# Mutating a nanobody against a catabolite gene activator protein

We began with a 120-residue nanobody, modelled with its CDR3 loop lying across strands and helices of a catabolite gene activator protein from Bacteroidota. Every structure and every change in binding here was computed rather than measured.

The target, possibly one domain of the protein: MKYDLLLEKISAQVKLSEEEKAFFLSRIQYKKIKRKQLYLQEGDVSRAITFVLSGCLKLYSIDRNGFEHILQFAPPGWWVGDMKSYIYQEPALLNIDAIYDSELAIIPKPELDDIYTRIPAFERFFRILAENAIAAYQQRLINNLSLPAKDRYSTFCELYPTLIMQLPQKMIASYIGVTPEFLSKMLKQQA

The starting nanobody: QLQLQESGPGLVKPSETLSLTCTVSGGPLITPNAFLSWIRQPPGKGLEWIGHIEYDGTTYYNPSLKNRVTISVDTSKNQFSLKLSSVTAADTAVYYCARVEGSWQARLSRGQGTLVTVSS

Predicted structure:
């Protein structure tokens, strides 16, 4: 079933009856997007939370010079979104597009509210998810302020071992906060 | 607070099997959205990912090492292990175990590392 990955990740933390699974699935939407297709554009309001079933998305800002700064990669099994825009229904500060052809499970904000009412266990699921996300973002901020680029690259390799082999160096550079030229030079010196 | 500690022989003879264990204390080994990794750093070189095991037991190995690597879990001891067969001097490295937890942003817990030397 196309939602098997999503249900697997949920079931690892919360137990759902078959009736609850059916209700949950009735509230989500399926979407295919193609490589390089824009899913969320800066200035639009984010109206749903998103889970990646297959492919990979990136979440990024664009600075005044037109350079991308990647906040997050979202491979299969990951959630992604401009959470400030989603929570407050304000214009997004970030962009989301597909690195590869991707399949998404999408939960519109009103549908998630209905899910919380009908299946309170989802409040625990998303609370734990949010707490872990906050802790990880804090650590990433600390690393960006305190670690040299070599160590930030090593951390990326440990966190995203399958993505190293697939992503262009330019995207990795954008994630760790260096130019592609600097990253290429740094890697040649380590070899 | 979660802590990871590598253990095993620091010296392994060529052609033998390198065997390491990682003990996790101060928290659970297996949780949702986490995977367990082995990584190594040969002298003077960058980190090399060896492989990882997902919470459901699915394993992924570096293709350059695939035929020589086994990663396994012992939940009763809160441990996971690495076996690397048919070692050569090229396998001399500092070996690290790690636990990666992520669904929205990734969190890394890494051991202190242990040097394994392959030498006759």
């Amino acid at each position: 079933m196309k939602y098997d990955l999503l249900l697997e990740k949920i079931s690892a933390q919360v137990k759902l009856s078959e009736e609850e699974k059916a209700f949950f699935l009735s509230r989500i939407q399926y979407k295919k997007i193609k490589r390089k297709q824009l899913y969320l554009q800066e200035g639009d309001v984010s109206r749903a939370i998103t889970f990646v079933l297959s492919g990979c998305l990136k979440l990024y800002s664009i600075d005044r010079n037109g350079f991308e700064h990647i906040l997050q990669f979202a491979p299969p099994g990951w959630w992604v979104g401009d959470m400030k825009s989603y929570i407050y229904q304000e214009p997004a500060l970030l962009n989301i597009d597909a690195i590869y052809d991707s399949e998404l499970a999408i939960i519109p904000k009103p549908e998630l509210d209905d899910i919380y009412t009908r299946i309170p266990a989802f409040e625990r699921f998303f609370r734990i998810l949010a707490e872990n996300a906050i802790a990880a973002y804090q650590q990433r901020l600390i690393n960006n302020l305190s670690l040299p680029a070599k160590d930030r690259y090593s951390t990326f390799c440990e966190l995203y071992p399958t993505l190293i082999m697939q992503l262009p160096q330019k995207m990795i550079a954008s994630y760790i906060g260096v130019t592609p030229e600097f990253l290429s030079k740094m890697l040649k010196q380590q070899a | 607070q979660l802590q990871l500690q590598e253990s095993g022989p620091g010296l392994v003879k060529p052609s033998e099997t390198l065997s390491l264990t990682c003990t996790v204390s101060g928290g659970p080994l297996i949780t949702p959205n986490a995977f367990l990794s082995w990584i190594r750093q040969p002298p003077g070189k960058g980190l090399e990912w060896i492989g990882h095991i997902e919470y459901d037991g699915t394993t992924y190995y570096n293709p350059s090492l695939k035929n020589r690597v086994t990663i396994s879990v012992d939940t009763s001891k809160n441990q996971f292990s690495l076996k690397l067969s048919s070692v050569t001097a090229a396998d001399t490295a500092v070996y690290y175990c790690a636990r990666v937890e992520g669904s929205w942003q990734a969190r890394l817990s890494r051991g202190q590392g242990t040097l394994v030397t392959v030498s006759s």

Numbering is sequential along each chain and follows no antibody scheme.

In CDR3, S103 paired its backbone with target W79, W104 lay among largely hydrophobic residues, and A106 rested on target W78 and L159. In the other loops, P32 and Y55 met the target helix around A12, while F35 lay against target P161. The framework joined in too, with R110 forming a salt bridge to target E158.

Each round mutated the current lead, meaning the best design so far.

## Round 1: Y55K

Predicted affinity with Y55K was compromised. The CDR2 tyrosine had rested on target E8 and A12, and the mutant could not be placed reliably. A lysine near a glutamate sounds attractive, but the ring's broad surface may have been worth more than the charge. We kept the starting design.

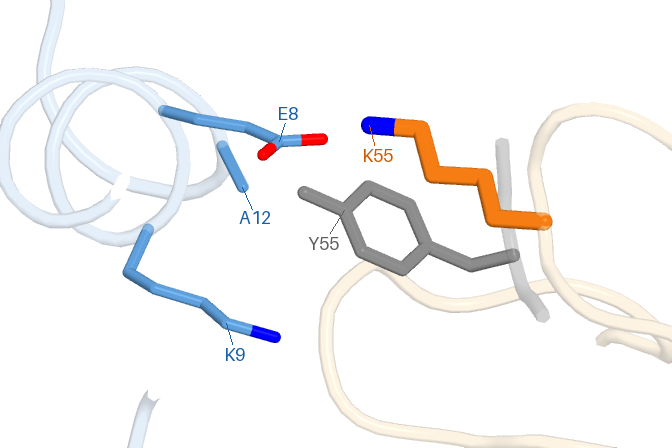
Y55K beside target E8, K9 and A12, with the old side chain gray, the new one orange and target residues blue. In every panel, a dashed line is a polar contact in that particular model; the text counts only contacts that most of the models share.

## Round 2: P32H and A106V

In this binder, P32H with A106V sharply reduced predicted binding. P32, in CDR1, had touched target A12 and Q13, and A106 had touched target W78 and L159. Both replacements were larger, so crowding was possible, but without a dependable model or separate tests we could blame neither.

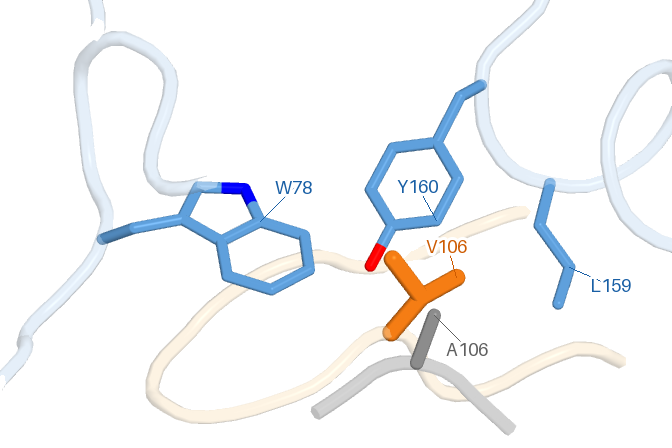
A106V with target W78, L159 and Y160.

## Round 3: W104F and A106L

As for W104F with A106L, the nanobody was predicted to bind far more loosely. W104 had hydrogen-bonded through its backbone to target Q72 and nestled against W79, V80, M83, L129 and A133. The pair shrank that ring system while enlarging the side chain facing target W78 and L159. No clear binding arrangement emerged.

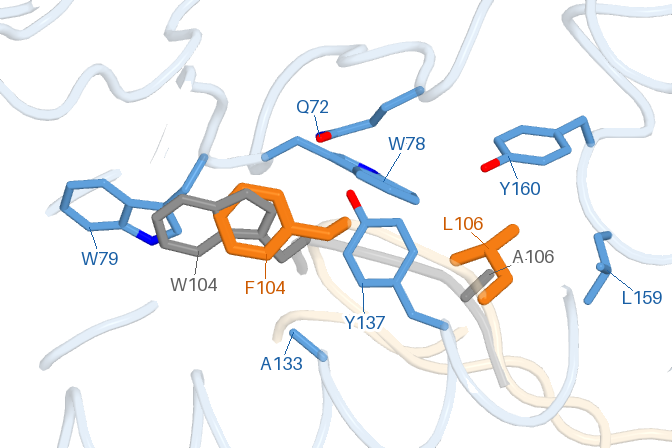
W104F and A106L among target Q72, W78, W79, A133 and L159.

## Round 4: W104F

Under W104F alone, computed affinity moved downward. The mutant's placement was uncertain, but phenylalanine presumably filled the hydrophobic site around target M83 and L129 less well than tryptophan. The loss was smaller than with the preceding pair, suggesting that A106L had added a cost.

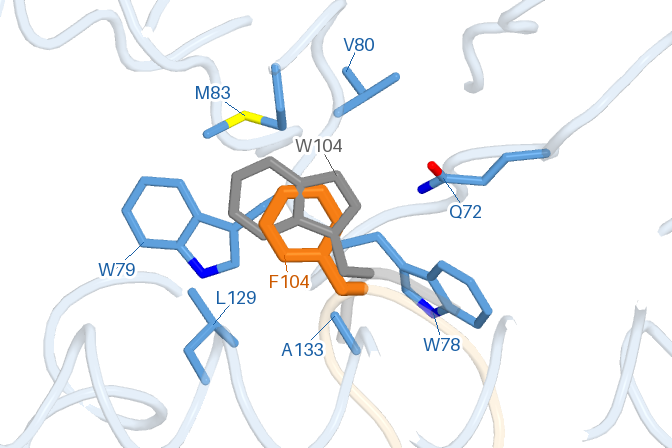
W104F with target Q72, W79, V80, M83, L129 and A133.

## Round 5: S103R

S103R, compared with the current lead, was predicted to reduce affinity greatly. Serine had made a backbone-to-backbone hydrogen bond with W79 on a target strand. Such pairing draws two chains close, and a long, charged side chain may have been hard to accommodate. We had no trustworthy structure to check that against.

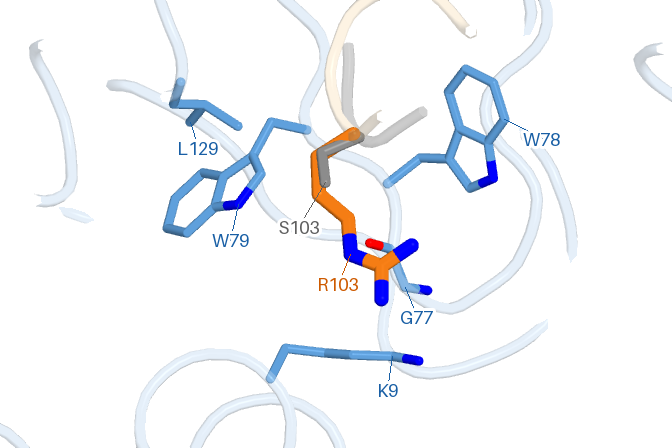
S103R near target K9, G77, W78 and W79.

## Round 6: S103W

With S103W, expected affinity was compromised. The complex was too uncertain to show whether the backbone bond to target W79 survived. Two very different large residues had now fared worse than serine, which suggested limited room. Size could not be the whole story, since the bulkier tryptophan cost less than arginine.

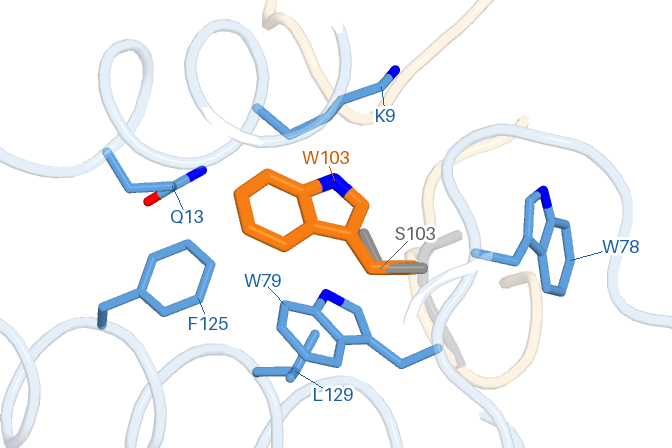
S103W near target Q13, W79, F125 and L129.

## Round 7: P32E and E101Y

In this nanobody, P32E with E101Y reduced modelled binding. P32 had sat against target A12 and Q13, while E101 in CDR3 had only grazed target N132. Losing proline's rigidity or adding an aromatic ring could each have hurt, and the mutant found no convincing position. The starting design remained the current lead.

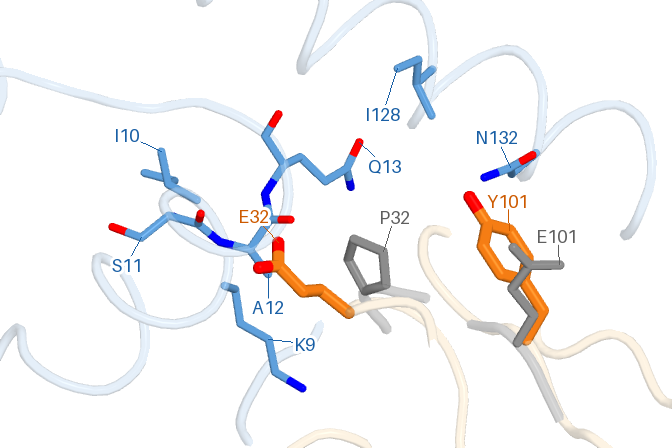
P32E and E101Y laid onto the earlier design's pose, near target A12, Q13, I128 and N132.

## Round 8: A106P

With A106P, the nanobody was predicted to bind more tightly. Proline kept alanine's contacts with target W78 and L159 and also reached Y160. Its compact, nonpolar ring plausibly suited those aromatic and aliphatic neighbours, and its restricted backbone may have steadied CDR3. We carried A106P forward in the new lead.

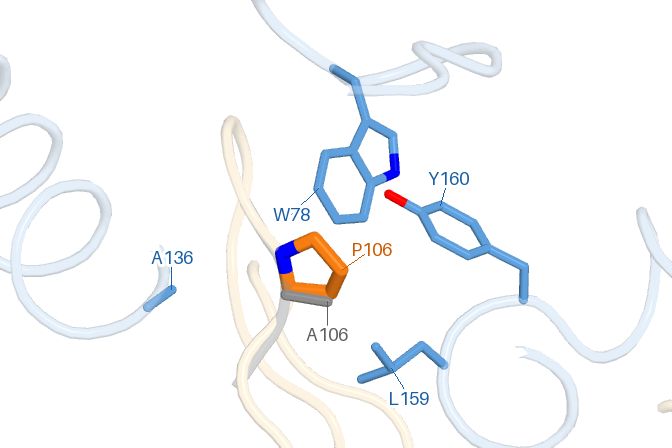
A106P with target W78, A136, L159 and Y160.

## Round 9: Y60N and W104F

Under Y60N and W104F, predicted affinity fell steeply. In CDR2, position 60 only brushed target T162 with either side chain. F104 kept the backbone bond to target Q72 and the same neighbours as tryptophan, so the contacts did not explain the loss. W104F had already hurt on its own, but Y60N's share remained unknown.

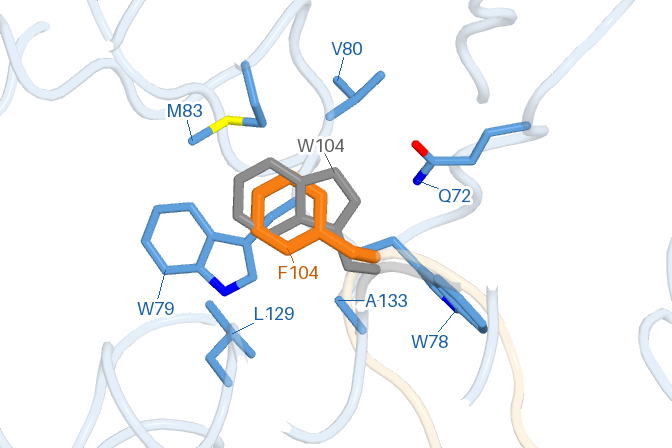
W104F surrounded by target Q72, W79, V80, M83, L129 and A133.

## Round 10: T31S and S103G

T31S with S103G, compared with the current lead, was predicted to enhance affinity greatly. Position 31 in CDR1 had no consistent target contact before or after, and G103 preserved the backbone pairing with target W79.

The differences appeared elsewhere. Relative to the A106P lead, P32 picked up target Q13, Q105 reached target A133 and R107 reached target A135, while W104 let go of target V80. Glycine, flexible and without a side chain, may have let the loop settle more comfortably. That fitted the trouble with large residues here, although neither mutation was tested alone. Both joined A106P in the current lead.

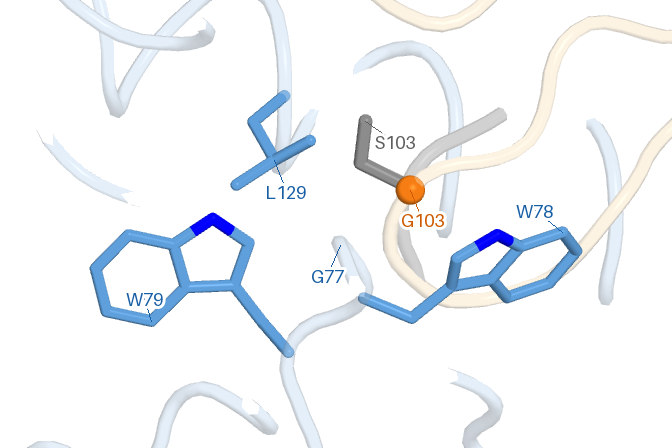
S103G beside target G77, W78, W79 and L129.

## Round 11: F35H

Computed affinity for F35H was badly compromised. Histidine still lay against target P161, but its more polar ring was probably a poorer partner for proline's hydrocarbon surface. Farther away, binder P32, Q105 and R107 lost their packing against target Q13, Q72 and A135, respectively, although W104 regained target V80.

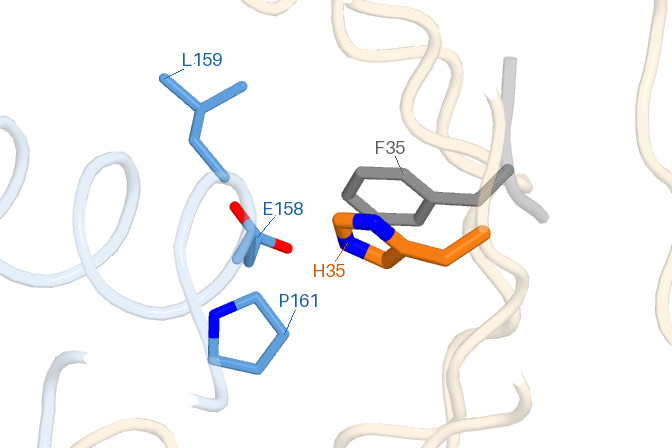
F35H with target E158, L159 and P161.

## Round 12: W104F

In the current lead, W104F strongly reduced predicted binding. Phenylalanine retained the backbone bond to target Q72 and the contacts with W79, M83 and L129, but it gained V80 and lost A133. Having seen this mutation cost us in two backgrounds, we could infer that the site favored tryptophan's greater size and reach.

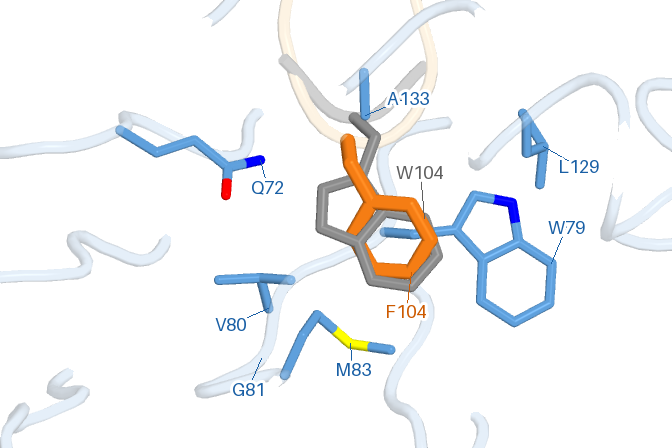
W104F amid target Q72, W79, V80, M83, L129 and A133.

## Round 13: G103W and W104M

As for G103W with W104M, the nanobody was expected to bind much more loosely. W103 kept its backbone bond and spread across target Q13, W79, F125, I128, L129 and N132. M104 touched everything tryptophan had, plus target V80. Nearby, Q105 exchanged target Q72 and A133 for A136 and a hydrogen bond to Y175, and R107 lost target A135.

So touching more of the target was no guarantee. Bulk at 103 may have displaced the loop, or flexible methionine may have substituted poorly for a rigid ring.

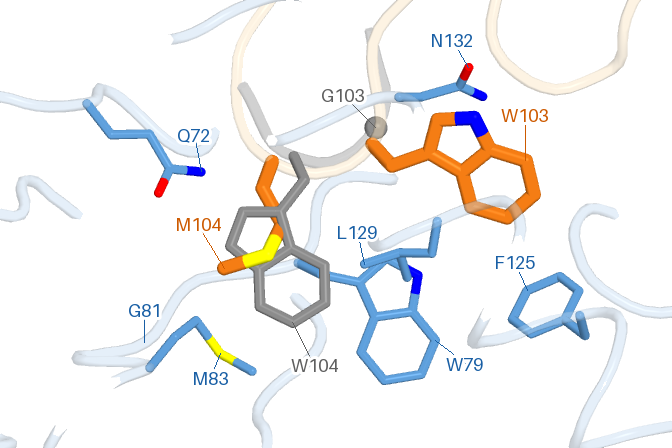
G103W and W104M with target Q72, W79, M83, F125, L129 and N132.

## Round 14: Y55L and G102I

Under Y55L and G102I, modelled affinity dropped a long way. Y55 had by now been resting on target K9, whereas leucine found no lasting contact. In CDR3, I102 pressed on target W78, which glycine had only skimmed. Binder N33 gained packing and a hydrogen bond at target K9, but P32 lost target Q13 and R107 lost target A135 and A136. Either the missing ring or a stiffer, bulkier CDR3 could have been responsible.

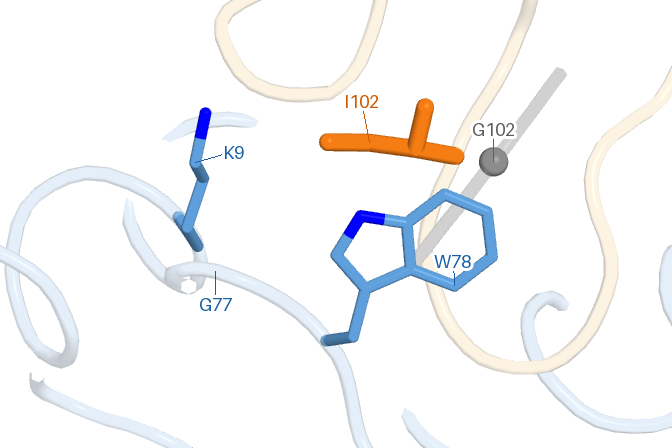
G102I near target K9, G77 and W78.

## Round 15: P106L

P106L, set against the current lead, was predicted to reduce affinity severely. Proline had fitted against target W78, L159 and Y160, and the leucine mutant yielded no reliable complex. Hydrophobicity alone apparently did not suffice. Together with the earlier valine and leucine pairs, this pointed to a site that preferred a compact residue.

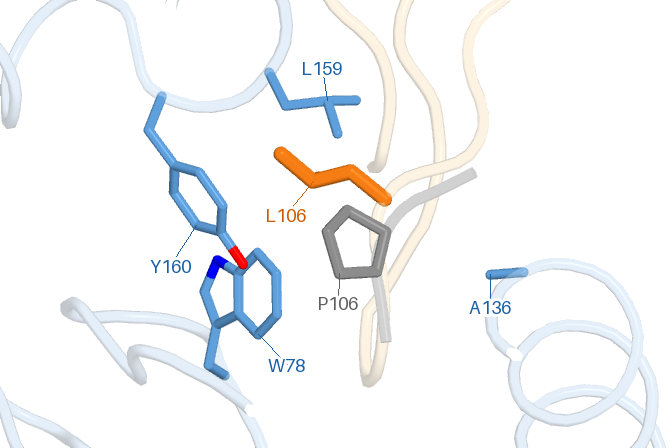
P106L facing target W78, A136, L159 and Y160.

## Round 16: Q105V and L108H

Predicted affinity for Q105V with L108H was heavily compromised. Valine touched target A133, A136 and Y137, but lacked glutamine's contact with Q72 and its hydrogen bond to Y137. H108 kept leucine's contact with target E158, added a hydrogen bond to it, and reached T155 and L159. The losses at 105 may have outweighed those gains, or partly burying a polar histidine may have carried its own price.

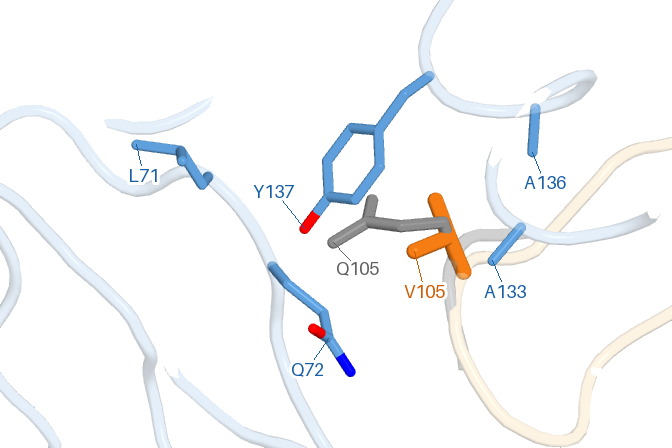
Q105V with target Q72, A133, A136 and Y137.

## Round 17: F35V

In this binder, F35V reduced computed binding. Valine still met target P161, but P32 lost its backbone bond to target K9 and its hold on A12 and Q13. A new hydrogen bond from N33 to the backbone of target P76, and a contact from W49 to target I164, apparently did not compensate. Valine cost less than histidine had, suggesting that nonpolar character mattered here, with a full phenyl ring better still.

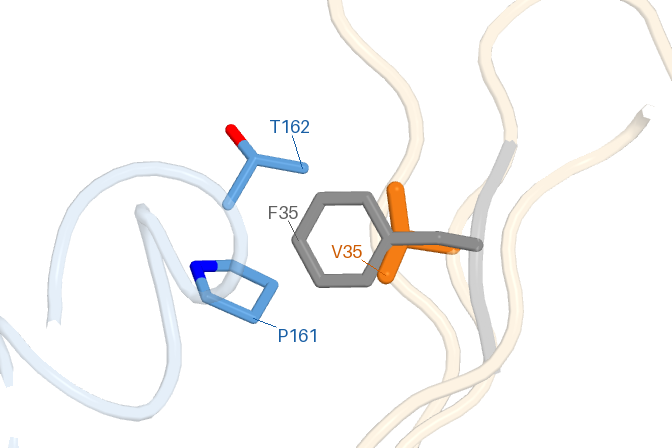
F35V beside target P161 and T162, with the old binder laid onto the new pose.

## Round 18: P32E and L108I

With P32E and L108I, the nanobody was predicted to bind far more loosely. P32 had bonded through its backbone to target K9 and rested on A12 and Q13, while L108 had leaned on target E158. The mutant's position was unresolved. Every pair that replaced P32 had lost ground, hinting that proline helped shape CDR1, but none isolated it.

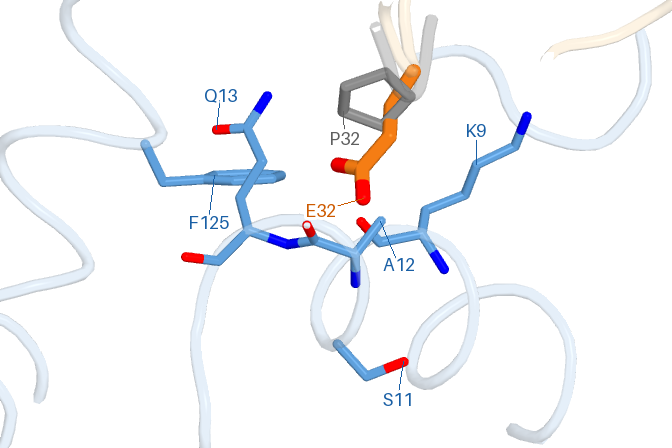
P32E laid onto the earlier design's pose, near target K9, A12 and Q13.

## The design with T31S, S103G and A106P

The best design overall came from round 10 and carried T31S, S103G and A106P. It was predicted to bind far better than the start, and its interface was modelled with confidence.

Its sequence: QLQLQESGPGLVKPSETLSLTCTVSGGPLISPNAFLSWIRQPPGKGLEWIGHIEYDGTTYYNPSLKNRVTISVDTSKNQFSLKLSSVTAADTAVYYCARVEGGWQPRLSRGQGTLVTVSS

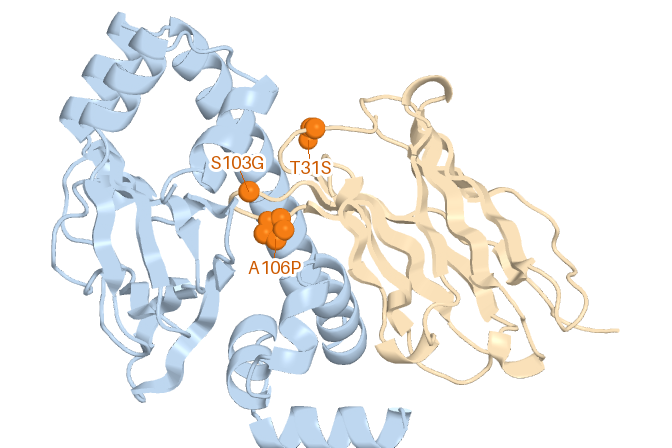
The whole final complex, with the target pale blue, the binder pale orange and the changes T31S, S103G and A106P as orange spheres.

So what did this target want? In CDR3, the predictions favored a tiny residue at 103, pairing its backbone with target W79, followed by tryptophan at 104 against target M83, L129 and A133. They favored compact proline at 106 against target W78, L159 and Y160. Glutamine at 105 supplied a hydrogen bond to target Y137, though its value, like that of glycine at 103, was seen only in paired mutations.

Around that core, the predictions favored nonpolar, aromatic F35 on target P161, with Y55 and, less certainly, P32 on the helix bearing target K9 and A12. Binder I39, L108 and R110 gathered around target E158, but their individual worth went untested.

The changes to avoid, by these predictions, were bulk at 103 or 106, a smaller side chain at 104, a polar or smaller one at 35, and loss of the ring at 55.